Side-chain recognition between a helical minibinder and a GIY-YIG domain

The target, a GIY-YIG domain-containing protein from Eubacteriales: MRDKIIRINWNKACLLDEAIASELSNTQGLYYISRVFGNKETSLYLGIATKNNTIRHRLIGHRDSWLRRYRGKIYIRIGHVIYPIKPDSSIIDHAESAILYEQSAVFYKNTSKTKSYSYKDLYRIENEGDIFELKPIIRMHDQE

The starting binder, of 76 residues: SLEEAVRVFLSSEEEEEFQRAYREIYNYMVENGEAGLRRKRRLLEEVARMDADPYRKVILGVVLNQAEHELERRAQ

Computed backbone of the complex, before any changes:
């Protein structure tokens, strides 16, 4: 079976409020939250915004809730699907699920809800740009 | 031309055509160095006023940022 590809470009990390103000957040996509405290950067959370919501709206929600309790500086890498040309909500949701399944230990604030990879299509996730602790390639192998 | 590539980028419904325009815009910006970077802001302002898919406008910003990042890397 030939792998389907989802390629995500991750923009250079910027401060939380810079990400919220950026036009890059005014659309659907993915976001990668990290914290710098005591000269150490730690990954916190991977999230998505679907077609009916924006990364900006999701980030404002997190800022006004659990993120404001963290000491240090909160950084955001904004991710956009650049292949295929028209990512629908299922493509973005699949990318999140695959990354969290493969790298759940990296994203401390995400739950382990995606313990099983349930999508029938096998995708290769390609992460490029400013990826920090993301794997550059995640190949979902046959589970069934 | 850059203008033609941008129009294709914003309107194409064909994957290969879109990816070709994507690469052409990226290459133009990288090949033109600082002149390309100075043009980035003006290009985004022009595109903001166009009647085109808001998502494609954001992804154009992504392409331009990729080119800028590459130029920064080359300068090190």
């Amino acid at each position: 079976m030939r792998d389907k590809i989802i390629r995500i470009n991750w923009n250079k990390a910027c401060l939380l409020d810079e990400a919220i103000a950026s036009e890059l957040s005014n659309t659907q996509g993915l976001y990668y939250i990290s914290r710098v405290f005591g000269n150490k950067e730690t990954s916190l959370y991977l999230g998505i915004a679907t077609k009916n919501n924006t990364i900006r709206h999701r980030l404002i929600g997190h800022r006004d809730s659990w993120l404001r309790r963290y000491r240090g500086k909160i950084y955001i890498r904004i991710g956009h699907v650049i292949y295929p040309i028209k990512p629908d909500s299922s493509i973005i949701d699949h990318a999140e699920s695959a990354i969290l399944y493969e790298q759940s230990a990296v994203f401390y604030k995400n739950t382990s809800k995606t313990k099983s990879y349930s999508y029938k299509d096998l995708y290769r996730i390609e992460n490029e740009g400013d990826i920090f602790e993301l794997k550059p390639i995640i190949r979902m192998h046959d589970q069934e | 031309s850059l203008e033609e590539a941008v129009r294709v980028f914003l309107s194409s419904e064909e994957e290969e055509e879109f990816q070709r325009a994507y690469r052409e815009i990226y290459n133009y910006m990288v090949e033109n160095g600082e002149a390309g970077l100075r043009r980035k802001r003006r290009l985004l302002e022009e595109v903001a006023r166009m009647d085109a898919d808001p998502y494609r406008k954001v992804i154009l910003g992504v392409v331009l940022n990729q080119a800028e990042h590459e130029l920064e890397r080359r300068a090190q």

The target's site comprises strand residues Asn9 and His80 to Tyr83, the adjoining loop from Pro84 to Pro87, and a patch around Leu24, Thr27 and Gln28. The binder approaches it mainly with helices 2 and 4. All structures and binding effects described here are inferred by computation, not observed in experiments. Mutations always refer to the binder.

1. F18E+Y55W+V62T alters both helices. Phe18 rests on target Ile85 and Val62 on target Asn9 and His80, while Tyr55 lies against target Thr27, Gln28 and Pro87 and hydrogen-bonds to the Val81 backbone. The candidate is predicted to be strongly deleterious. No reliable binding mode emerges. Placing a charge beside isoleucine or losing the tyrosine hydroxyl could each be responsible.

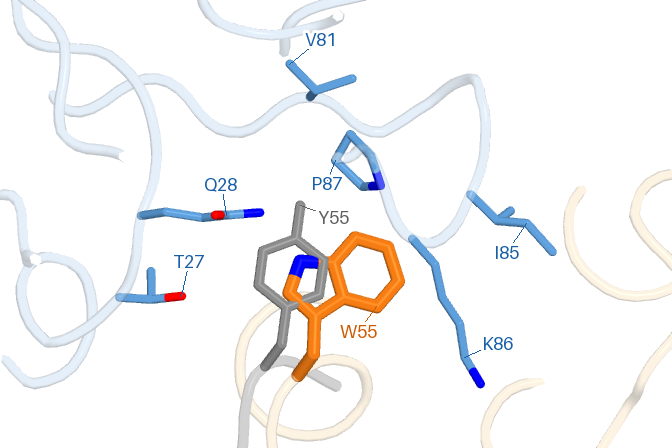
Y55W near target Thr27, Gln28, Val81 and Pro87, with the old side chain gray, the new one orange and target residues blue. The close-ups each come from a single predicted structure, whose polar contacts are dashed; the text follows the consensus of the predictions, so the two can differ.

2. R56I+I59A+V62Y changes helix 4, where Arg56 grazes target Ile85 and Lys86, and Ile59 and Val62 meet target His80. The predicted effect is severely deleterious, and the binder's placement becomes uncertain. Alanine may leave a gap, and tyrosine may crowd a space suited to valine.

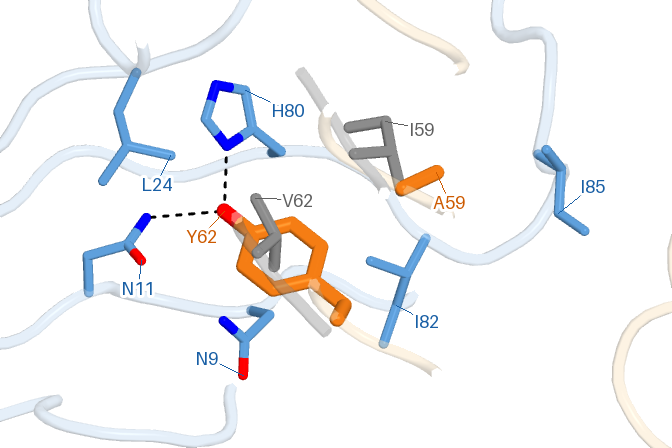
V62Y and I59A near target Asn9, His80 and Ile82.

3. E14L+Y22I replaces Glu14, which brushes target Ile85, and Tyr22, which covers target Ile82. This pair is predicted to be highly deleterious. Leu14 finds no lasting partner and Ile22 scarcely reaches Ile82, suggesting that the ring's reach matters.

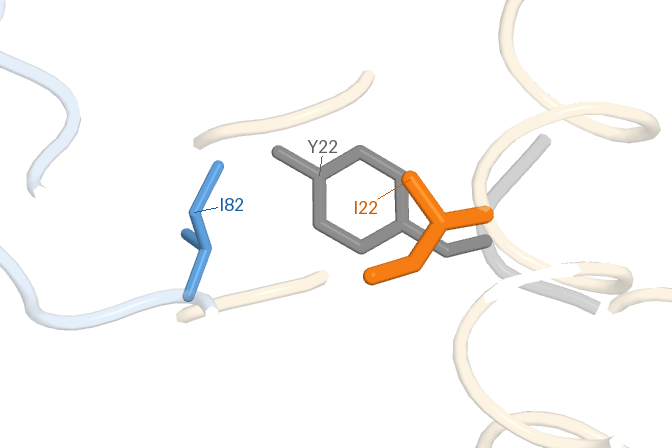
Y22I beside target Ile82.

4. E14M+Q19L changes the peripheral Glu14 along with Gln19, which hydrogen-bonds to the backbone of target Ile82 and leans on Tyr83. The prediction is deleterious. Met14 stays marginal, and Leu19, unable to form the bond, disengages. Binder Glu15 gains a hydrogen bond to target Tyr83 but loses Pro84 and the Ile85 backbone, so the polar contacts here may depend on each other.

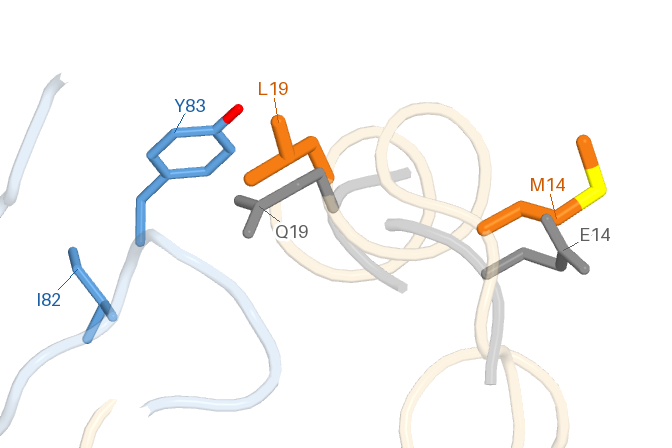
Q19L and E14M with target Ile82 and Tyr83.

5. E14V+E15Y pairs another change at Glu14 with one at Glu15, which lies along target Tyr83, Pro84 and Ile85 and hydrogen-bonds to the Ile85 backbone. A strongly deleterious effect is predicted. Tyr15 retains only Tyr83. Binder Ile59 reaches target Ile82, but Gln19 and Tyr22 lose their contacts, as though the bulky ring displaces helix 2.

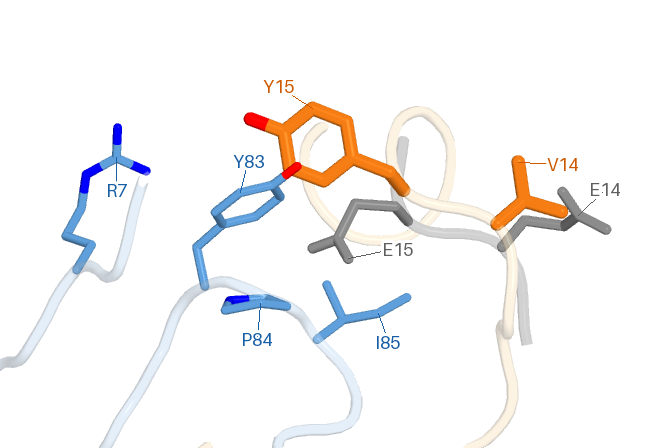
E15Y and E14V with target Tyr83, Pro84 and Ile85.

6. E15R+V58T reverses the charge of that same Glu15 and adds a hydroxyl in place of a methyl at Val58, which sits on target Leu24 and Thr27. The combination is predicted to be very deleterious, leaving no dependable model of the complex. Arginine cannot accept a hydrogen bond as glutamate can, and threonine probably suits leucine less well.

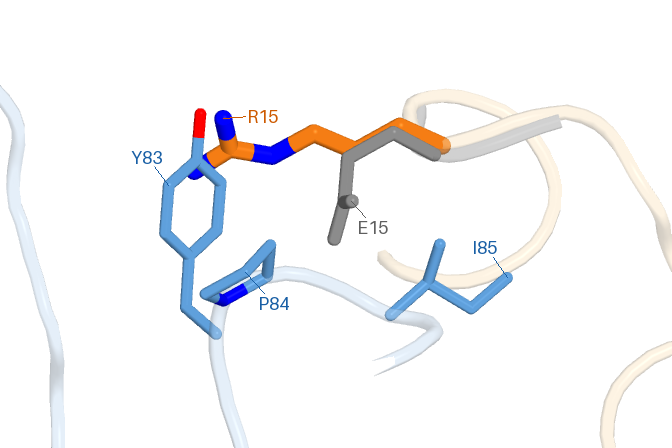
E15R laid onto the earlier design's pose, beside target Tyr83, Pro84 and Ile85.

7. Y55T+V62H shortens Tyr55, the partner of target Thr27, Gln28, Val81 and Pro87, and enlarges Val62, next to target Asn9 and His80. The predicted outcome is strongly deleterious. The binder has no convincing position; threonine is plausibly too short to span the tyrosine's site, and histidine too large for the valine's.

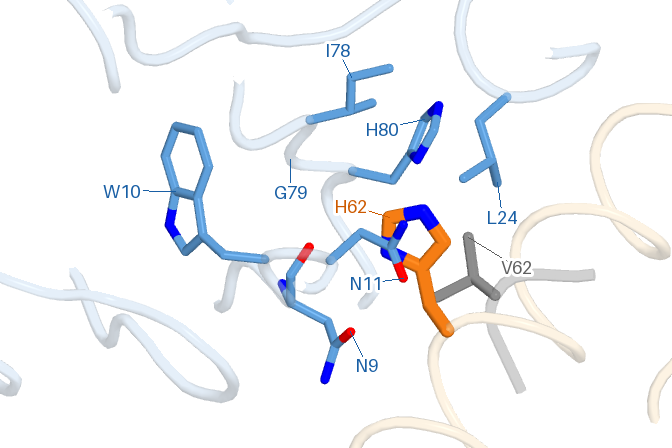
V62H near target Asn9 and His80.

8. E14V+E15Q again puts valine at the fringe of target Ile85, and turns Glu15, on target Tyr83 to Ile85, into an amide. It is predicted to be deleterious, though less so than candidate 5, which differs only in having Tyr15. Gln15 preserves the packing and backbone bond, probably explaining that difference. The contacts do not explain the remaining deficit, although both mutations remove negative charge near target Lys86.

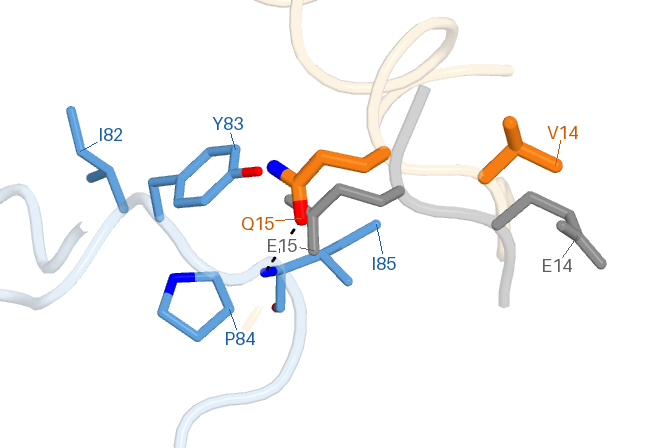
E15Q and E14V with target Tyr83, Pro84 and Ile85.

9. F18L+R56Q+G61D changes Phe18, on target Ile85, and two residues with only glancing contacts: Arg56 by target Ile85 and Lys86, and Gly61 by target Leu24. The set is predicted to be beneficial and becomes the best design so far. Leu18 meets Ile85 and Lys86, Gln56 settles against Lys86, and Asp61 reaches Leu24. Binder Phe9 and Gln19 also engage Ile85, and the backbone of binder Ser12 bonds to Lys86. Removing a positive charge near that lysine may help, but no mutation can be credited alone.

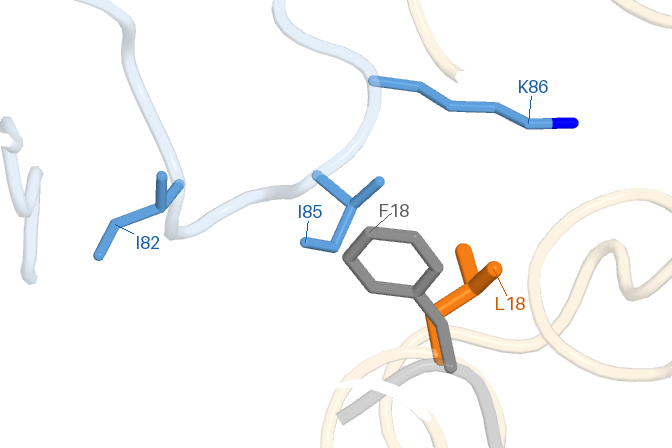
F18L near target Ile82, Ile85 and Lys86.

10. L18A+D61E, made on this new background, trims Leu18, on target Ile85 and Lys86, and lengthens Asp61, on target Leu24. A beneficial effect is predicted, and both mutations pass into the best design so far. Ala18 still touches Ile85 and Glu61 keeps Leu24. The recent gains at binder Phe9, Ser12 and Gln19 disappear, but Asp53 now meets target Lys86 and Ile59 meets target Ile82. A smaller residue 18 may let the helices seat differently.

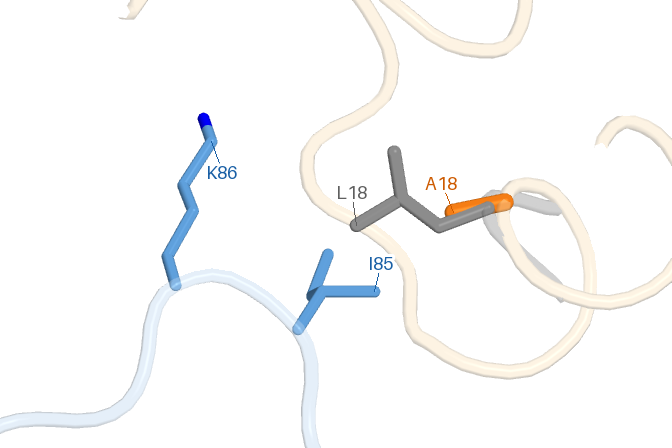
L18A beside target Ile85 and Lys86.

11. Q19V+Y55R replaces the residues that hydrogen-bond to the target backbone at Ile82 and Val81, respectively. Relative to candidate 10, it is predicted to be deleterious. Val19 merely rests on Ile85. Arg55 bonds to the Val81 and Ile85 backbones and keeps Pro87, but leaves Thr27 and Gln28. Target Lys86 trades binder Glu13, Asp53 and Gln56 for hydrogen bonds with Ser12 and Glu15, apparently a poor exchange.

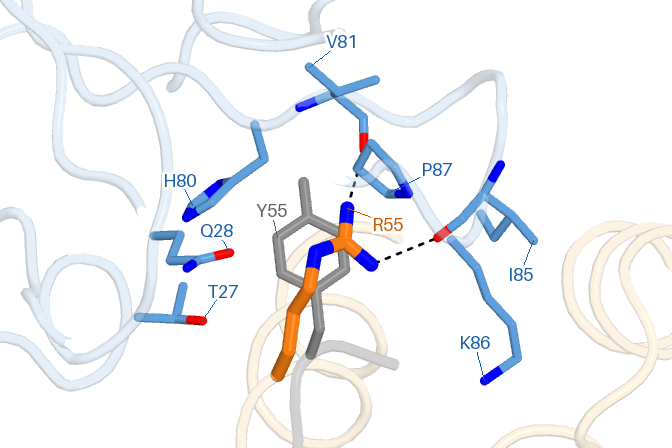
Y55R among target Thr27, Gln28, Val81, Ile85 and Pro87.

12. R7Q+V58L+H69M involves binder Arg7, which has no regular partner, Val58, nestled among target Leu24, Thr27 and His80, and His69, which skims target Lys12. The prediction is strongly deleterious. Gln7 and Met69 stand clear of the target. Leu58 keeps the valine's partners, but binder Tyr55 loses Thr27 and Glu61 loses Leu24, hinting that the extra bulk props helix 4 away.

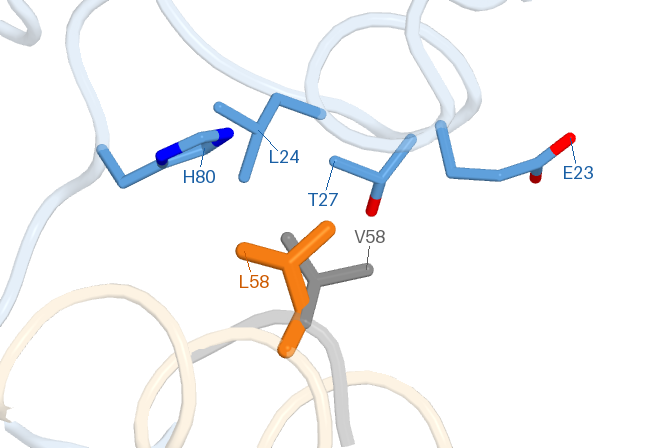
V58L against target Leu24, Thr27 and His80.

13. S12A+E13A+A18R changes Ser12, at the edge of target Ile85 and Lys86, Glu13, salt-bridged to Lys86, and Ala18, on Ile85. Together they are predicted to be deleterious. Neither new alanine holds a contact. Arg18 stays on Ile85, which gains binder Phe9, Gln19 and Tyr22 while losing packing with Glu15. The lost ion pair and the added positive charge near Lys86 are likely costs.

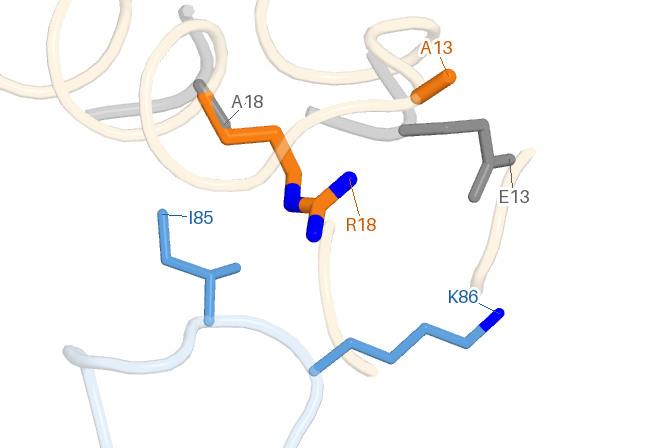
A18R and E13A near target Ile85 and Lys86.

14. S12E+A18D+E61V places acids at Ser12 and Ala18, beside the target's Ile85–Lys86 loop, and valine at Glu61, on target Leu24. The predicted effect is sharply deleterious. Glu12 only grazes Lys86, and Val61 keeps Leu24. Asp18 pairs with Lys86, but binder Glu13 loses that salt bridge and Glu15 slips off target Tyr83 and Pro84. The new acid seems to compete with an existing contact.

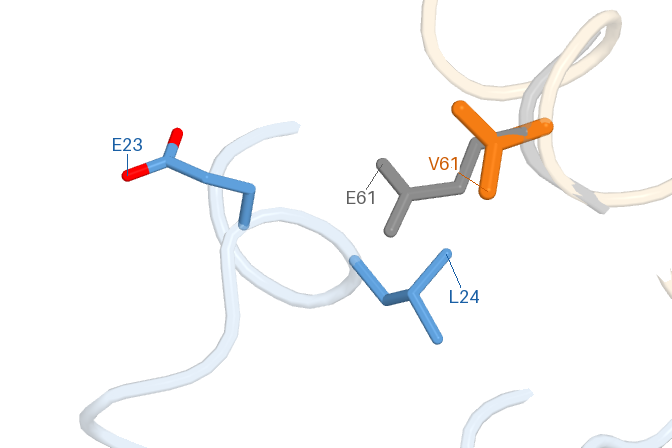
E61V beside target Glu23 and Leu24.

15. E14F+D53E+Q66T alters Glu14, barely in reach of target Ile85, Asp53, against target Lys86, and Gln66, which packs against and hydrogen-bonds to target Asn9. This candidate is predicted to be highly deleterious. Phe14 and Glu53 lack stable partners, and Thr66 appears too short to bond to Asn9. The Glu13 salt bridge also goes, though binder Phe9 and Ser12 regain the target loop.

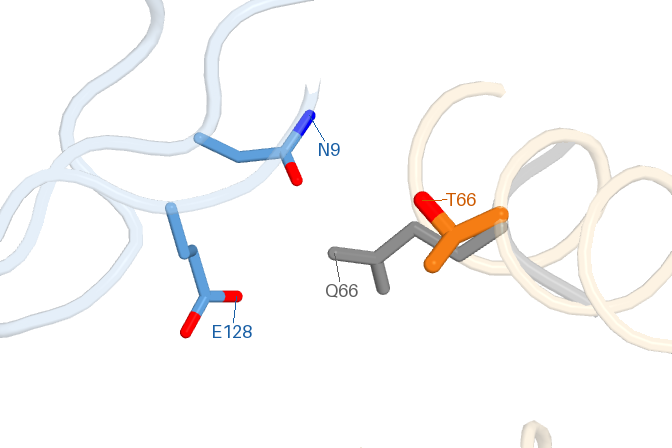
Q66T near target Asn9 and Glu128.

16. E13R+Q19E+D53K reverses the charges of Glu13 and Asp53, both on target Lys86, and puts an acid at Gln19, the partner of target Ile82 and Tyr83. A severely deleterious outcome is predicted. Arg13 and Lys53 largely leave Lys86, consistent with repulsion. Glu19 keeps Tyr83 and forms a salt bridge with target Arg7, but lacks the amide donor and loses the Ile82 backbone bond.

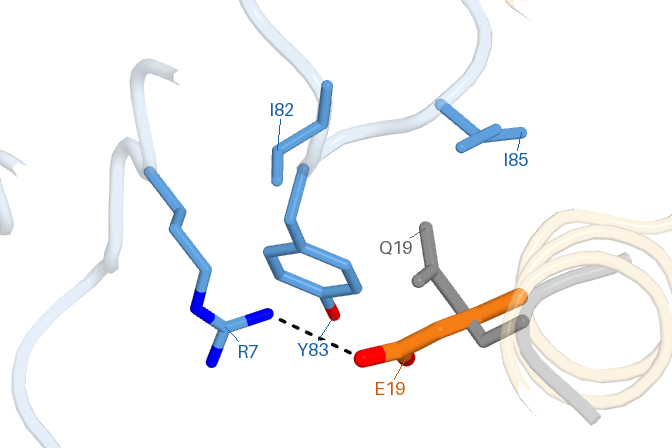
Q19E with target Arg7, Ile82 and Tyr83.

17. S12E+Y22F+E61H changes Ser12, bordering target Ile85 and Lys86, Tyr22, on target Ile82, and Glu61, on target Leu24. The trio is predicted to be strongly deleterious. Phe22 covers both Ile82 and Ile85, and the Glu12 backbone bonds to Lys86. However, His61 hardly reaches Leu24 and binder Asp53 leaves Lys86. These modest shifts do not readily explain so large a penalty.

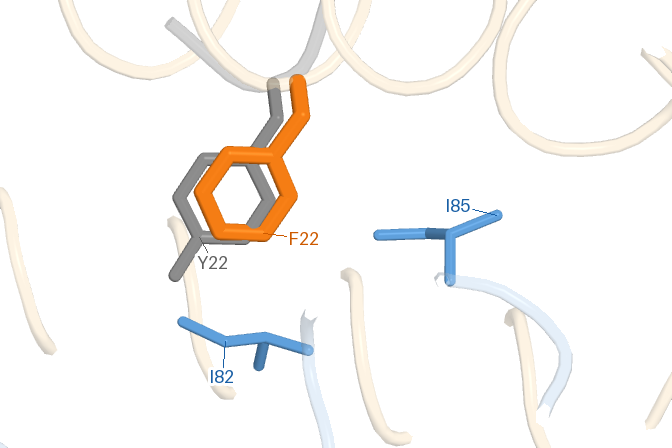
Y22F against target Ile82 and Ile85.

The best design overall is candidate 10, carrying F18A+R56Q+G61E. It is predicted to bind far better than the starting design, with a confidently modelled interface.

Its sequence: SLEEAVRVFLSSEEEEEAQRAYREIYNYMVENGEAGLRRKRRLLEEVARMDADPYQKVILEVVLNQAEHELERRAQ

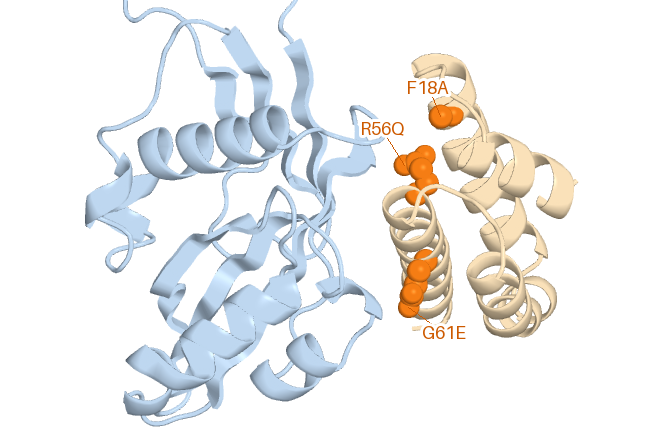
The final complex, with the target pale blue, the binder pale orange and side chains that differ from the start as orange spheres.

The predictions favor a binder that satisfies the target's exposed backbone with polar side chains: Tyr55 for Val81, Gln19 for Ile82 and Glu15 for Ile85. Around these they favor compact nonpolar packing, with Ala18 on target Ile85 and Val58, Ile59 and Val62 across target Leu24, Thr27, His80 and Ile82. Longer residues complete the edges: Tyr22 on target Ile82, Glu61 on target Leu24 and Gln66 on target Asn9. Target Lys86 appears best served by acidic or neutral neighbors, namely Glu13, Asp53 and Gln56.

The predictions disfavor added positive charge near target Lys86, charged residues at binder position 18, extra bulk at 15, 58 and 62, and the loss of backbone hydrogen bonds. Hydrophobic replacements at 14 gain no useful contact, and a new salt bridge is no assurance of improvement when an established contact goes with it. Because every candidate combines mutations, these preferences for individual positions remain inferences.